Researcher: The target is a phage head-tail adapter protein from Bacillales.

Target sequence: MVNKRIRDSLNDGFAYYGTKETRRSERGKRIGEKFVEMGRLAYQEMSSREQDFDLVQAMSRALDLKIRTLRPPHLDRATLSKLKMVIDGIEYDVIRVDSDREKRYLYFYLQEVGAFEQDKAENAGAD

Starting minibinder: SWEIKDLEVEAGDFKVKDLEYYPYDKLILLHVEITDKVTGKKEVRNVEFDVPDMTAEEIAENAEEVIREALKLLAERLNAQR

Co-folded model of the target and the binder:
Amino acid sequence: MVNKRIRDSLNDGFAYYGTKETRRSERGKRIGEKFVEMGRLAYQEMSSREQDFDLVQAMSRALDLKIRTLRPPHLDRATLSKLKMVIDGIEYDVIRVDSDREKRYLYFYLQEVGAFEQDKAENAGAD
Amino acid sequence: SWEIKDLEVEAGDFKVKDLEYYPYDKLILLHVEITDKVTGKKEVRNVEFDVPDMTAEEIAENAEEVIREALKLLAERLNAQR
């Protein structure tokens, strides 16, 4: 039965995760990218610590956002670290995904790519 | 994929839109739509409930009953905060 303990800390929003796929014209020309959403995770924004910045900087990346989420049942950390995330209309690269010692939460270290565009406009000009 | 979407389970000011089951932690996350009685404004609040004695099959088969029990607990918690 449902336990009386209730938690509601994952309320800073939803992080949508997925892949980027190449869009091509009917002639096969690359014309952009599209985000293919695989799912979403409720998240809580976390404060970054000095060691978090040191870790990300050692990878030659920038830490723009750190979040925690629950662990989705169908994806592991290695797969999640290869995906993109969209949060509040901003696209992020996943730099690293850690789990805590109790293995309840995942921590995503994110680097901002730019404003999210679901269907990037054709940039090859009129053919 | 352990989600139940487009739910219509209501209790008082609460309506559950989605249920997500996290088997590693044996918990459910409910996406609870809450309606403010004064303004009519709706918002979603994500609430975690432990289900240590239930399997995925039991939750799926009894989803409405599980959700109503969870919403009762949530209502009790929110009323205690007033």

All structures and binding effects here are computed, not measured.

The first trial is Y24Q+V47Q. What do those binder residues touch, and what happens?

Modeller: Tyr24, in strand 2, rests against target Arg71, while Val47, in strand 4, grazes target Ile6 and Arg7. Computed binding goes down. Gln47 reaches target Asp8, but Gln24 only brushes Arg71. Losing the broad aromatic face may matter, though either substitution could be responsible.

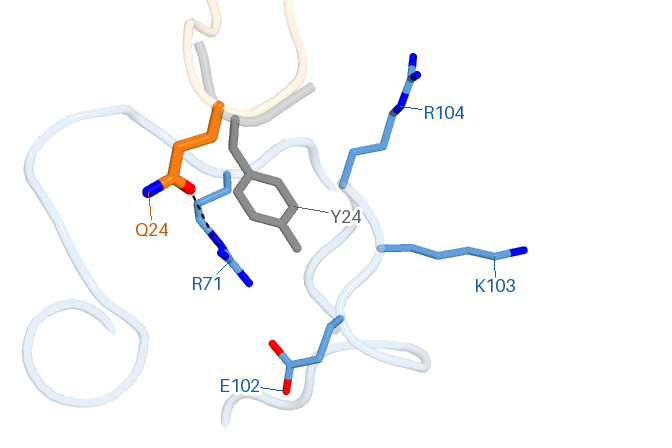
Y24Q near target Arg71 and Arg104, with the old side chain gray, the new one orange and target residues blue. These views use one predicted model apiece and draw its polar contacts as dashes; a bond that most other predictions lack is treated as absent in the text.

Researcher: What about R77M, in the binder's helix?

Modeller: Arg77 lies against target Ile6, hydrogen-bonds to its backbone and forms a salt bridge with target Asp8. The substitution is predicted to be tolerated. Methionine still contacts both residues, so the polar bonds seem dispensable. Without a gain, the starting design remains the current lead.

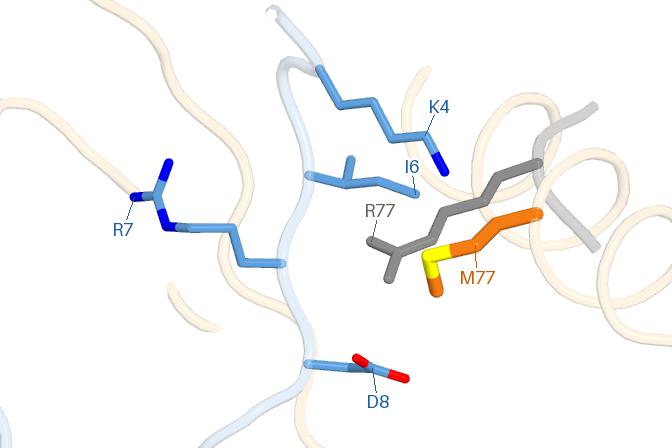
R77M beside target Ile6 and Asp8.

Researcher: And L27V+R45Y?

Modeller: Leu27, in strand 3, contacts target Leu70, and Arg45, in strand 4, pairs with target Asp8. Computed binding goes up, and both substitutions enter the current lead. Val27 only skims target Leu70 and Arg104, while Tyr45 hydrogen-bonds to Asp8 and lies against it and target Asn11. A ring offering both surface and a hydroxyl may suit this polar loop, but its contribution isn't isolated.

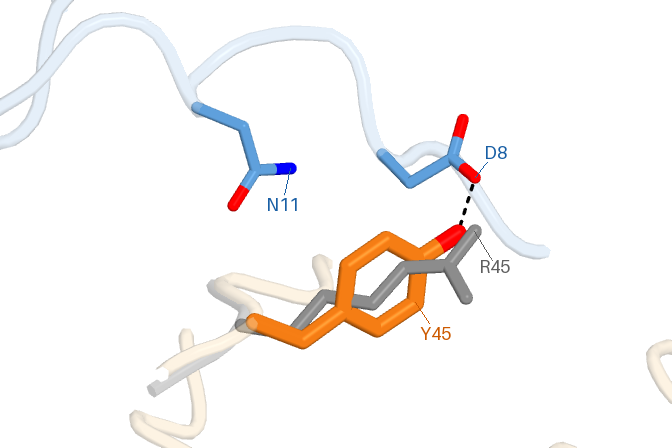
R45Y beside target Asp8 and Asn11.

Researcher: How does R77Y fare?

Modeller: It replaces the arginine that bonds to target Asp8 and the Ile6 backbone. Computed binding holds steady, so Arg77 stays. Tyrosine covers both residues and hydrogen-bonds to Asp8, apparently an even exchange for the salt bridge.

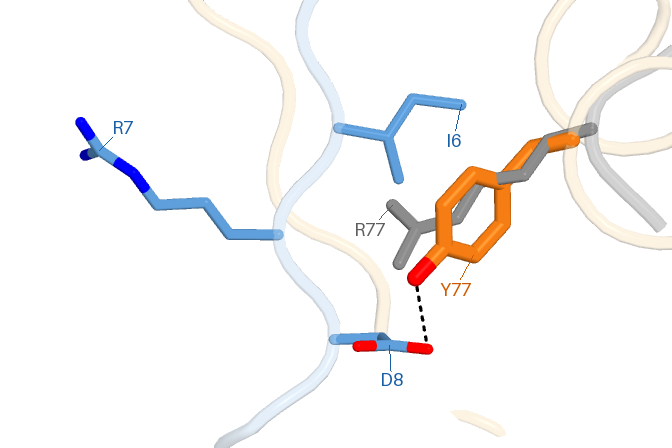
R77Y near target Ile6, Arg7 and Asp8.

Researcher: E48D shortens an acidic side chain in strand 4. What does Glu48 do there?

Modeller: Its backbone pairs with that of target Arg7. It also contacts target Arg7, Leu10 and Leu70, forms a salt bridge with Arg104 and hydrogen-bonds to Tyr105. Shortening it is predicted to be damaging, so Glu48 stays. Aspartate keeps the backbone pairing, but its salt bridge goes to Arg7 and the other partners are lost. That may be the cost in this particular design.

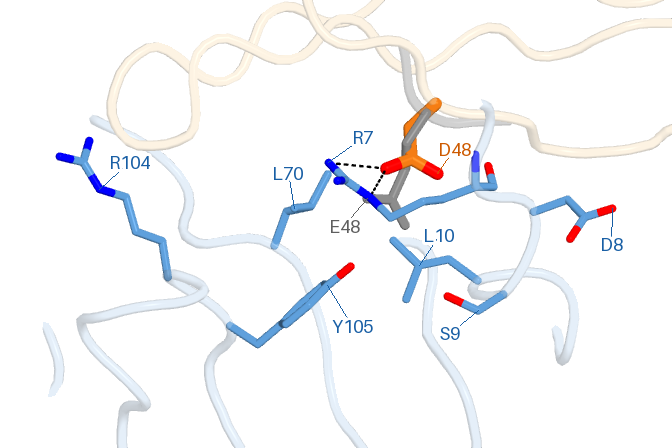
E48D among target Arg7, Leu10, Leu70, Arg104 and Tyr105.

Researcher: What comes of D18V+H31R+L73F?

Modeller: Asp18, in strand 2, forms a salt bridge with target Arg40. His31, in strand 3, hydrogen-bonds to that arginine and touches target Phe14. Leu73, in the helix, meets target Val2 and Lys4. The combination is predicted to be advantageous and becomes the current lead.

Val18 has no lasting target contact, Arg31 stays against Phe14, and binder Tyr22 now hydrogen-bonds to Arg40. Phe73 adds target Asn3 to its neighbours. The larger ring may support the target's N-terminal segment better, though the three substitutions share the credit.

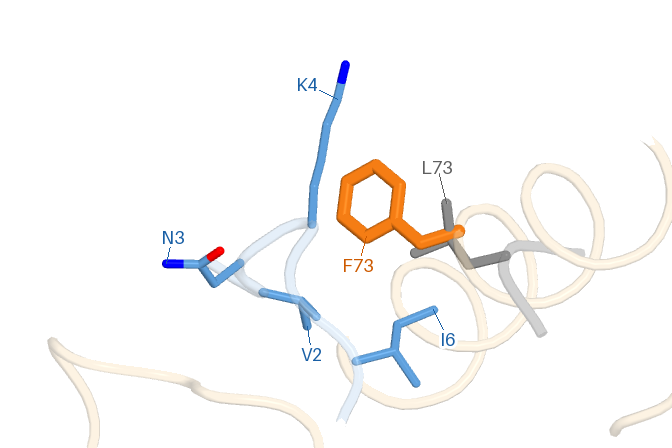
L73F against target Val2, Asn3 and Lys4.

Researcher: And P23E+E69S+R77F?

Modeller: Pro23, in strand 2, grazes target Pro73. In the helix, Glu69 contacts target Val2 and hydrogen-bonds to its backbone, while Arg77 meets target Ile6 and Asp8. Computed binding goes down sharply, so none is kept. Glu23 remains marginal, Ser69 loses the hydrogen bond, and Phe77 retains only Ile6. Binder Phe73 also shifts from Val2 toward Ile6. A looser hold on the target's N-terminus is plausible, but no single substitution can be blamed.

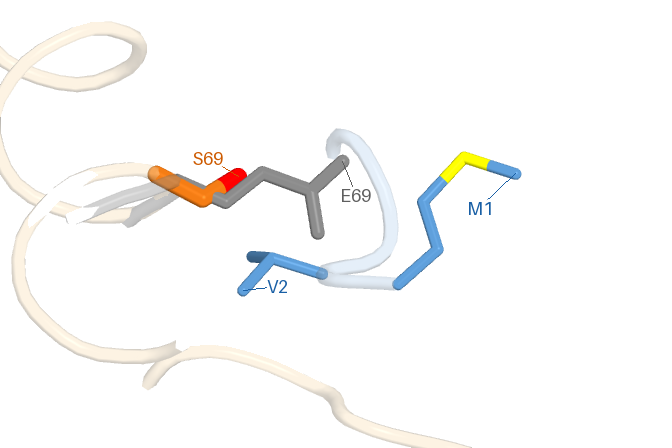
E69S beside target Met1 and Val2.

Researcher: What does D53I do?

Modeller: Asp53 sits in a binder loop with no persistent target contact. Computed binding is essentially unchanged, and the current lead stands. Isoleucine finds no partner either, which probably explains the indifference.

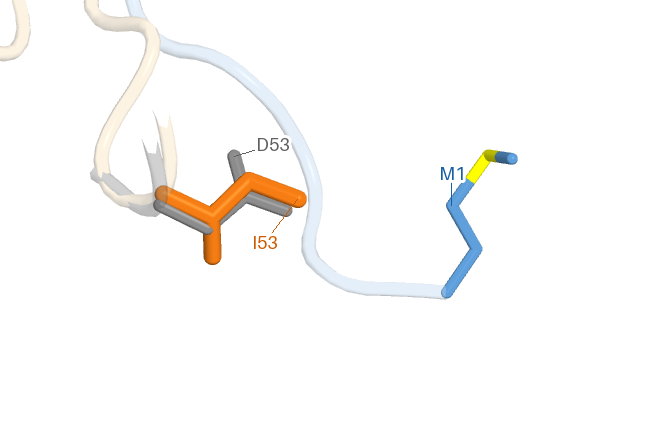
D53I near target Met1.

Researcher: How about E48P+D53Q?

Modeller: Asp53 has no regular partner, whereas Glu48 pairs with the target's Arg7 backbone and bonds to its Ser9, Arg104 and Tyr105. The pair is predicted to be severely damaging and is dropped. The binder shifts position, Pro48 only brushes the target, and Gln53 remains unengaged. Proline is the likelier cause, since it has neither a backbone NH for strand pairing nor a charge for Arg104.

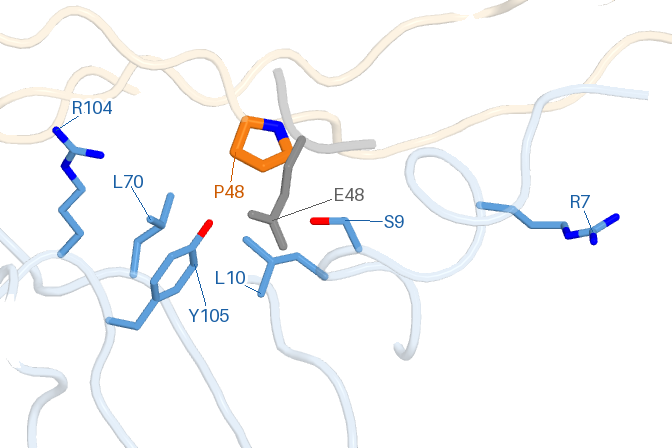
E48P near target Arg7, Ser9, Arg104 and Tyr105.

Researcher: R77E reverses a charge. How does that go?

Modeller: Arg77 touches target Ile6 and pairs with target Asp8. The reversal is predicted to be tolerated, with no gain to carry forward. Glutamate loses the salt bridge and hardly reaches Ile6, suggesting that this position contributes little.

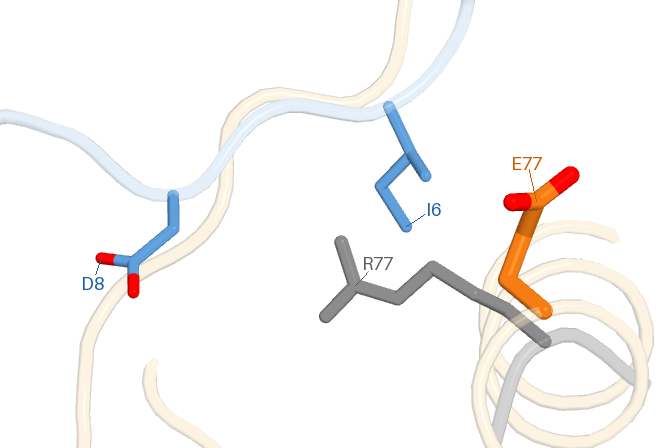
R77E near target Ile6 and Asp8.

Researcher: And L29F, in strand 3?

Modeller: Leu29 nestles against target Leu10 and Leu70. Computed binding goes down steeply, so leucine stays. Phenylalanine touches both and adds target Ala42, but binder Val27 loses Leu70, and binder Asp50 switches its backbone pairing from target Asn3 to Arg5. The ring is probably too bulky for this hydrophobic patch and displaces its neighbours.

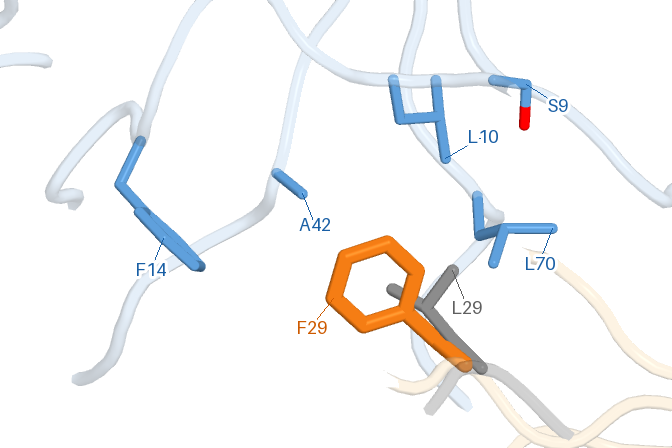
L29F among target Leu10, Ala42 and Leu70.

Researcher: What about E48D on the current lead, which now carries D18V+H31R+L73F?

Modeller: Here Glu48 contacts target Arg7, Leu10 and Leu70 and bonds to Ser9, Arg104 and Tyr105. This time computed binding goes up, and Asp48 joins the current lead. It keeps the Arg7 backbone pairing and, unlike before, the Arg104 salt bridge. That difference may matter, but the contacts don't explain why it beats glutamate. The effect seems to depend on the surrounding design.

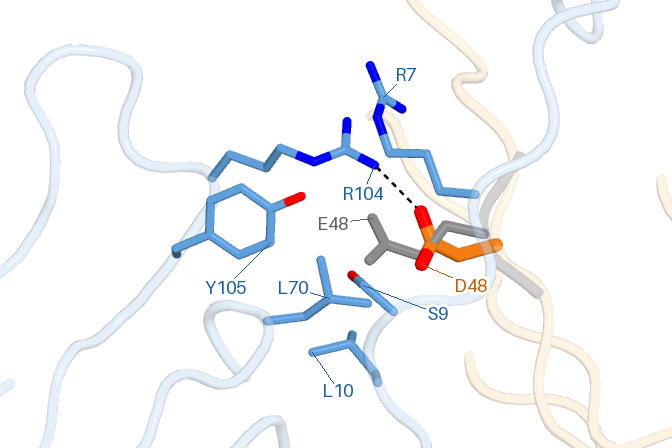
E48D near target Arg7, Arg104 and Tyr105.

Researcher: What happens with R31Q+D48E?

Modeller: Arg31 lies against target Phe14, and Asp48 holds the target's Arg7 backbone and Arg104. The combination is predicted to be damaging, so both stay. Glu48 regains target Ser9, Leu70 and Tyr105, but Gln31 scarcely reaches Phe14, and several contacts with target Val2 and Asn3 disappear. Restoring glutamate undoes the preceding gain, so the cost of Gln31 itself is unclear.

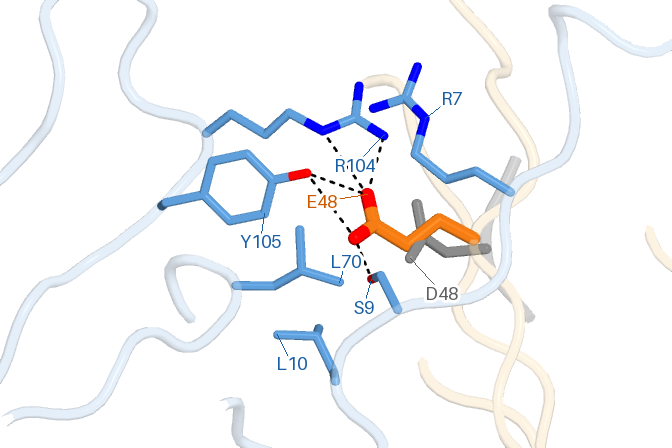
D48E among target Arg7, Ser9, Leu70, Arg104 and Tyr105.

Researcher: And Y24W+Y45W+F73Y?

Modeller: Tyr24 covers target Leu70, Arg71 and Pro72. Tyr45 now only grazes target Asn11, and Phe73 lies along target Val2, Asn3 and Lys4. Computed binding goes down heavily, and the set is discarded. No reliable binding arrangement emerges, so there are no new contacts to interpret. All three side chains grow, making crowding a possible cause.

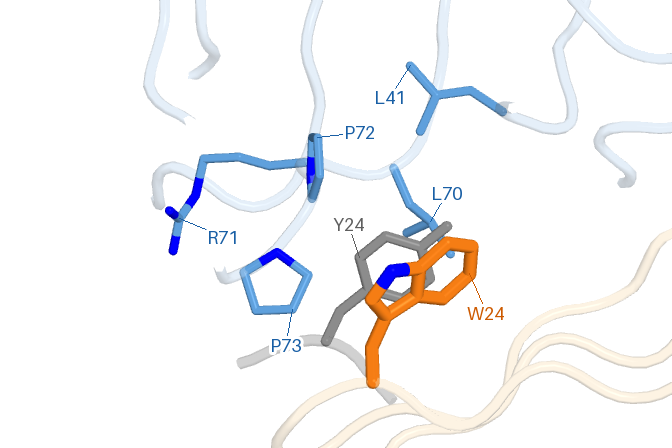
Y24W near target Leu70, Arg71 and Pro72.

Researcher: How does Y22Q fare, in strand 2?

Modeller: Tyr22 hydrogen-bonds to target Arg40. Computed binding stays about level, and the current lead is retained. Gln22 bonds to the Arg40 backbone, while binder Trp2 comes against target Phe14 and Arg40, perhaps compensating for the missing ring.

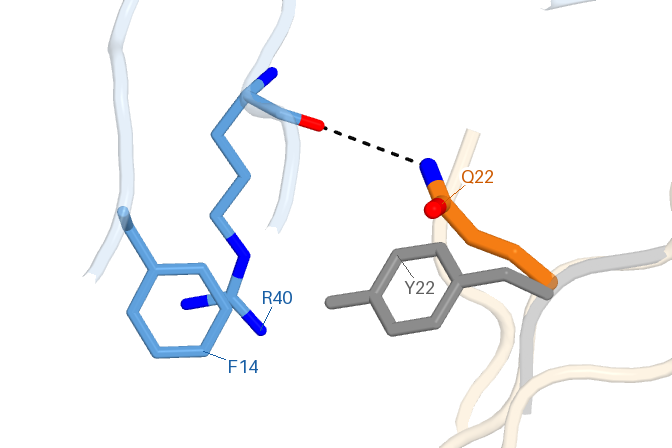
Y22Q beside target Phe14 and Arg40.

Researcher: And D48R+R77W?

Modeller: Asp48 pairs with the target's Arg7 backbone and Arg104 side chain, and Arg77 meets target Ile6 and Asp8. This is predicted to be strongly damaging, so neither is kept. Arg48 preserves the backbone pairing but brings positive charge close to Arg7 and Arg104, while Trp77 only skims Ile6. Repulsion is the likely problem, given the other residues tolerated at 77, though tryptophan's effect isn't separated.

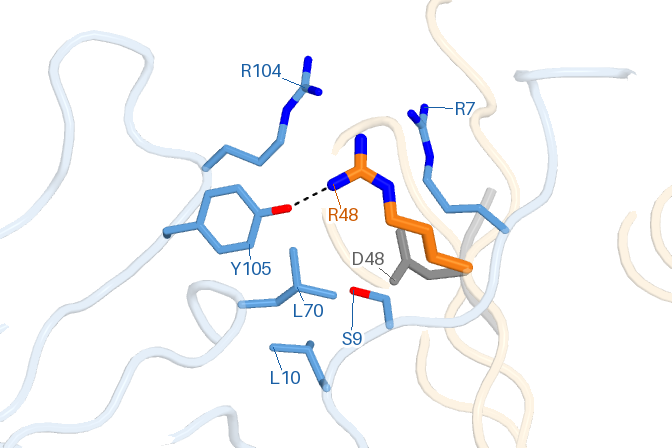
D48R between target Arg7 and Arg104.

Researcher: Which design is best overall?

Modeller: The one carrying D18V+L27V+H31R+R45Y+E48D+L73F. Its computed binding is far above that of the starting design, and its interface is confidently predicted.

Final sequence: SWEIKDLEVEAGDFKVKVLEYYPYDKVILLRVEITDKVTGKKEVYNVDFDVPDMTAEEIAENAEEVIREALKFLAERLNAQR

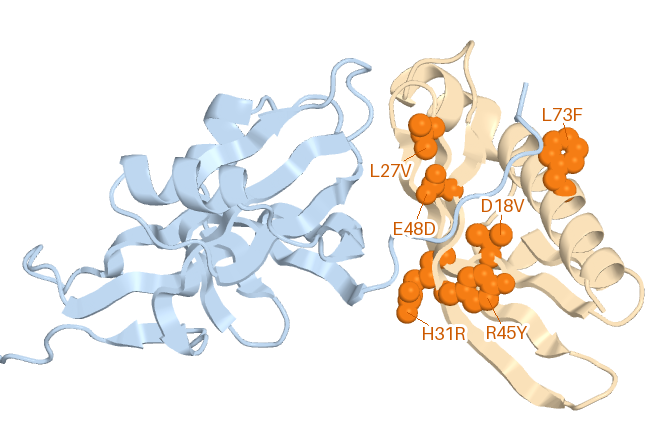
The final complex, with the target pale blue, the binder pale orange and side chains that differ from the start as orange spheres.

Researcher: So what does this target want from a binder?

Modeller: The predictions favor a strand that pairs with the target's N-terminal backbone and presents acids to its arginines. Binder Asp48 and Asp50 do this, both reaching target Arg104, with Asp50 also pairing with Arg7. Whether aspartate or glutamate is better at 48 depends on context.

They also favor closely fitted hydrophobic contacts: binder Val27 and Leu29 on target Leu70, Tyr24 over target Leu70 to Pro72, and Phe49 and Phe73 along the target's N-terminus. The best design also holds target Val2 with Glu69, Phe14 with Arg31, and Arg40 with Glu20 and Tyr22, though most of these roles are not tested singly.

Binder positions 22, 53 and 77 accept the single substitutions tried, without predicted gain. The predictions argue against phenylalanine at 29 and, on evidence from combined substitutions, against proline or positive charge at 48 and against enlarging the aromatic residues at 24, 45 and 73 together.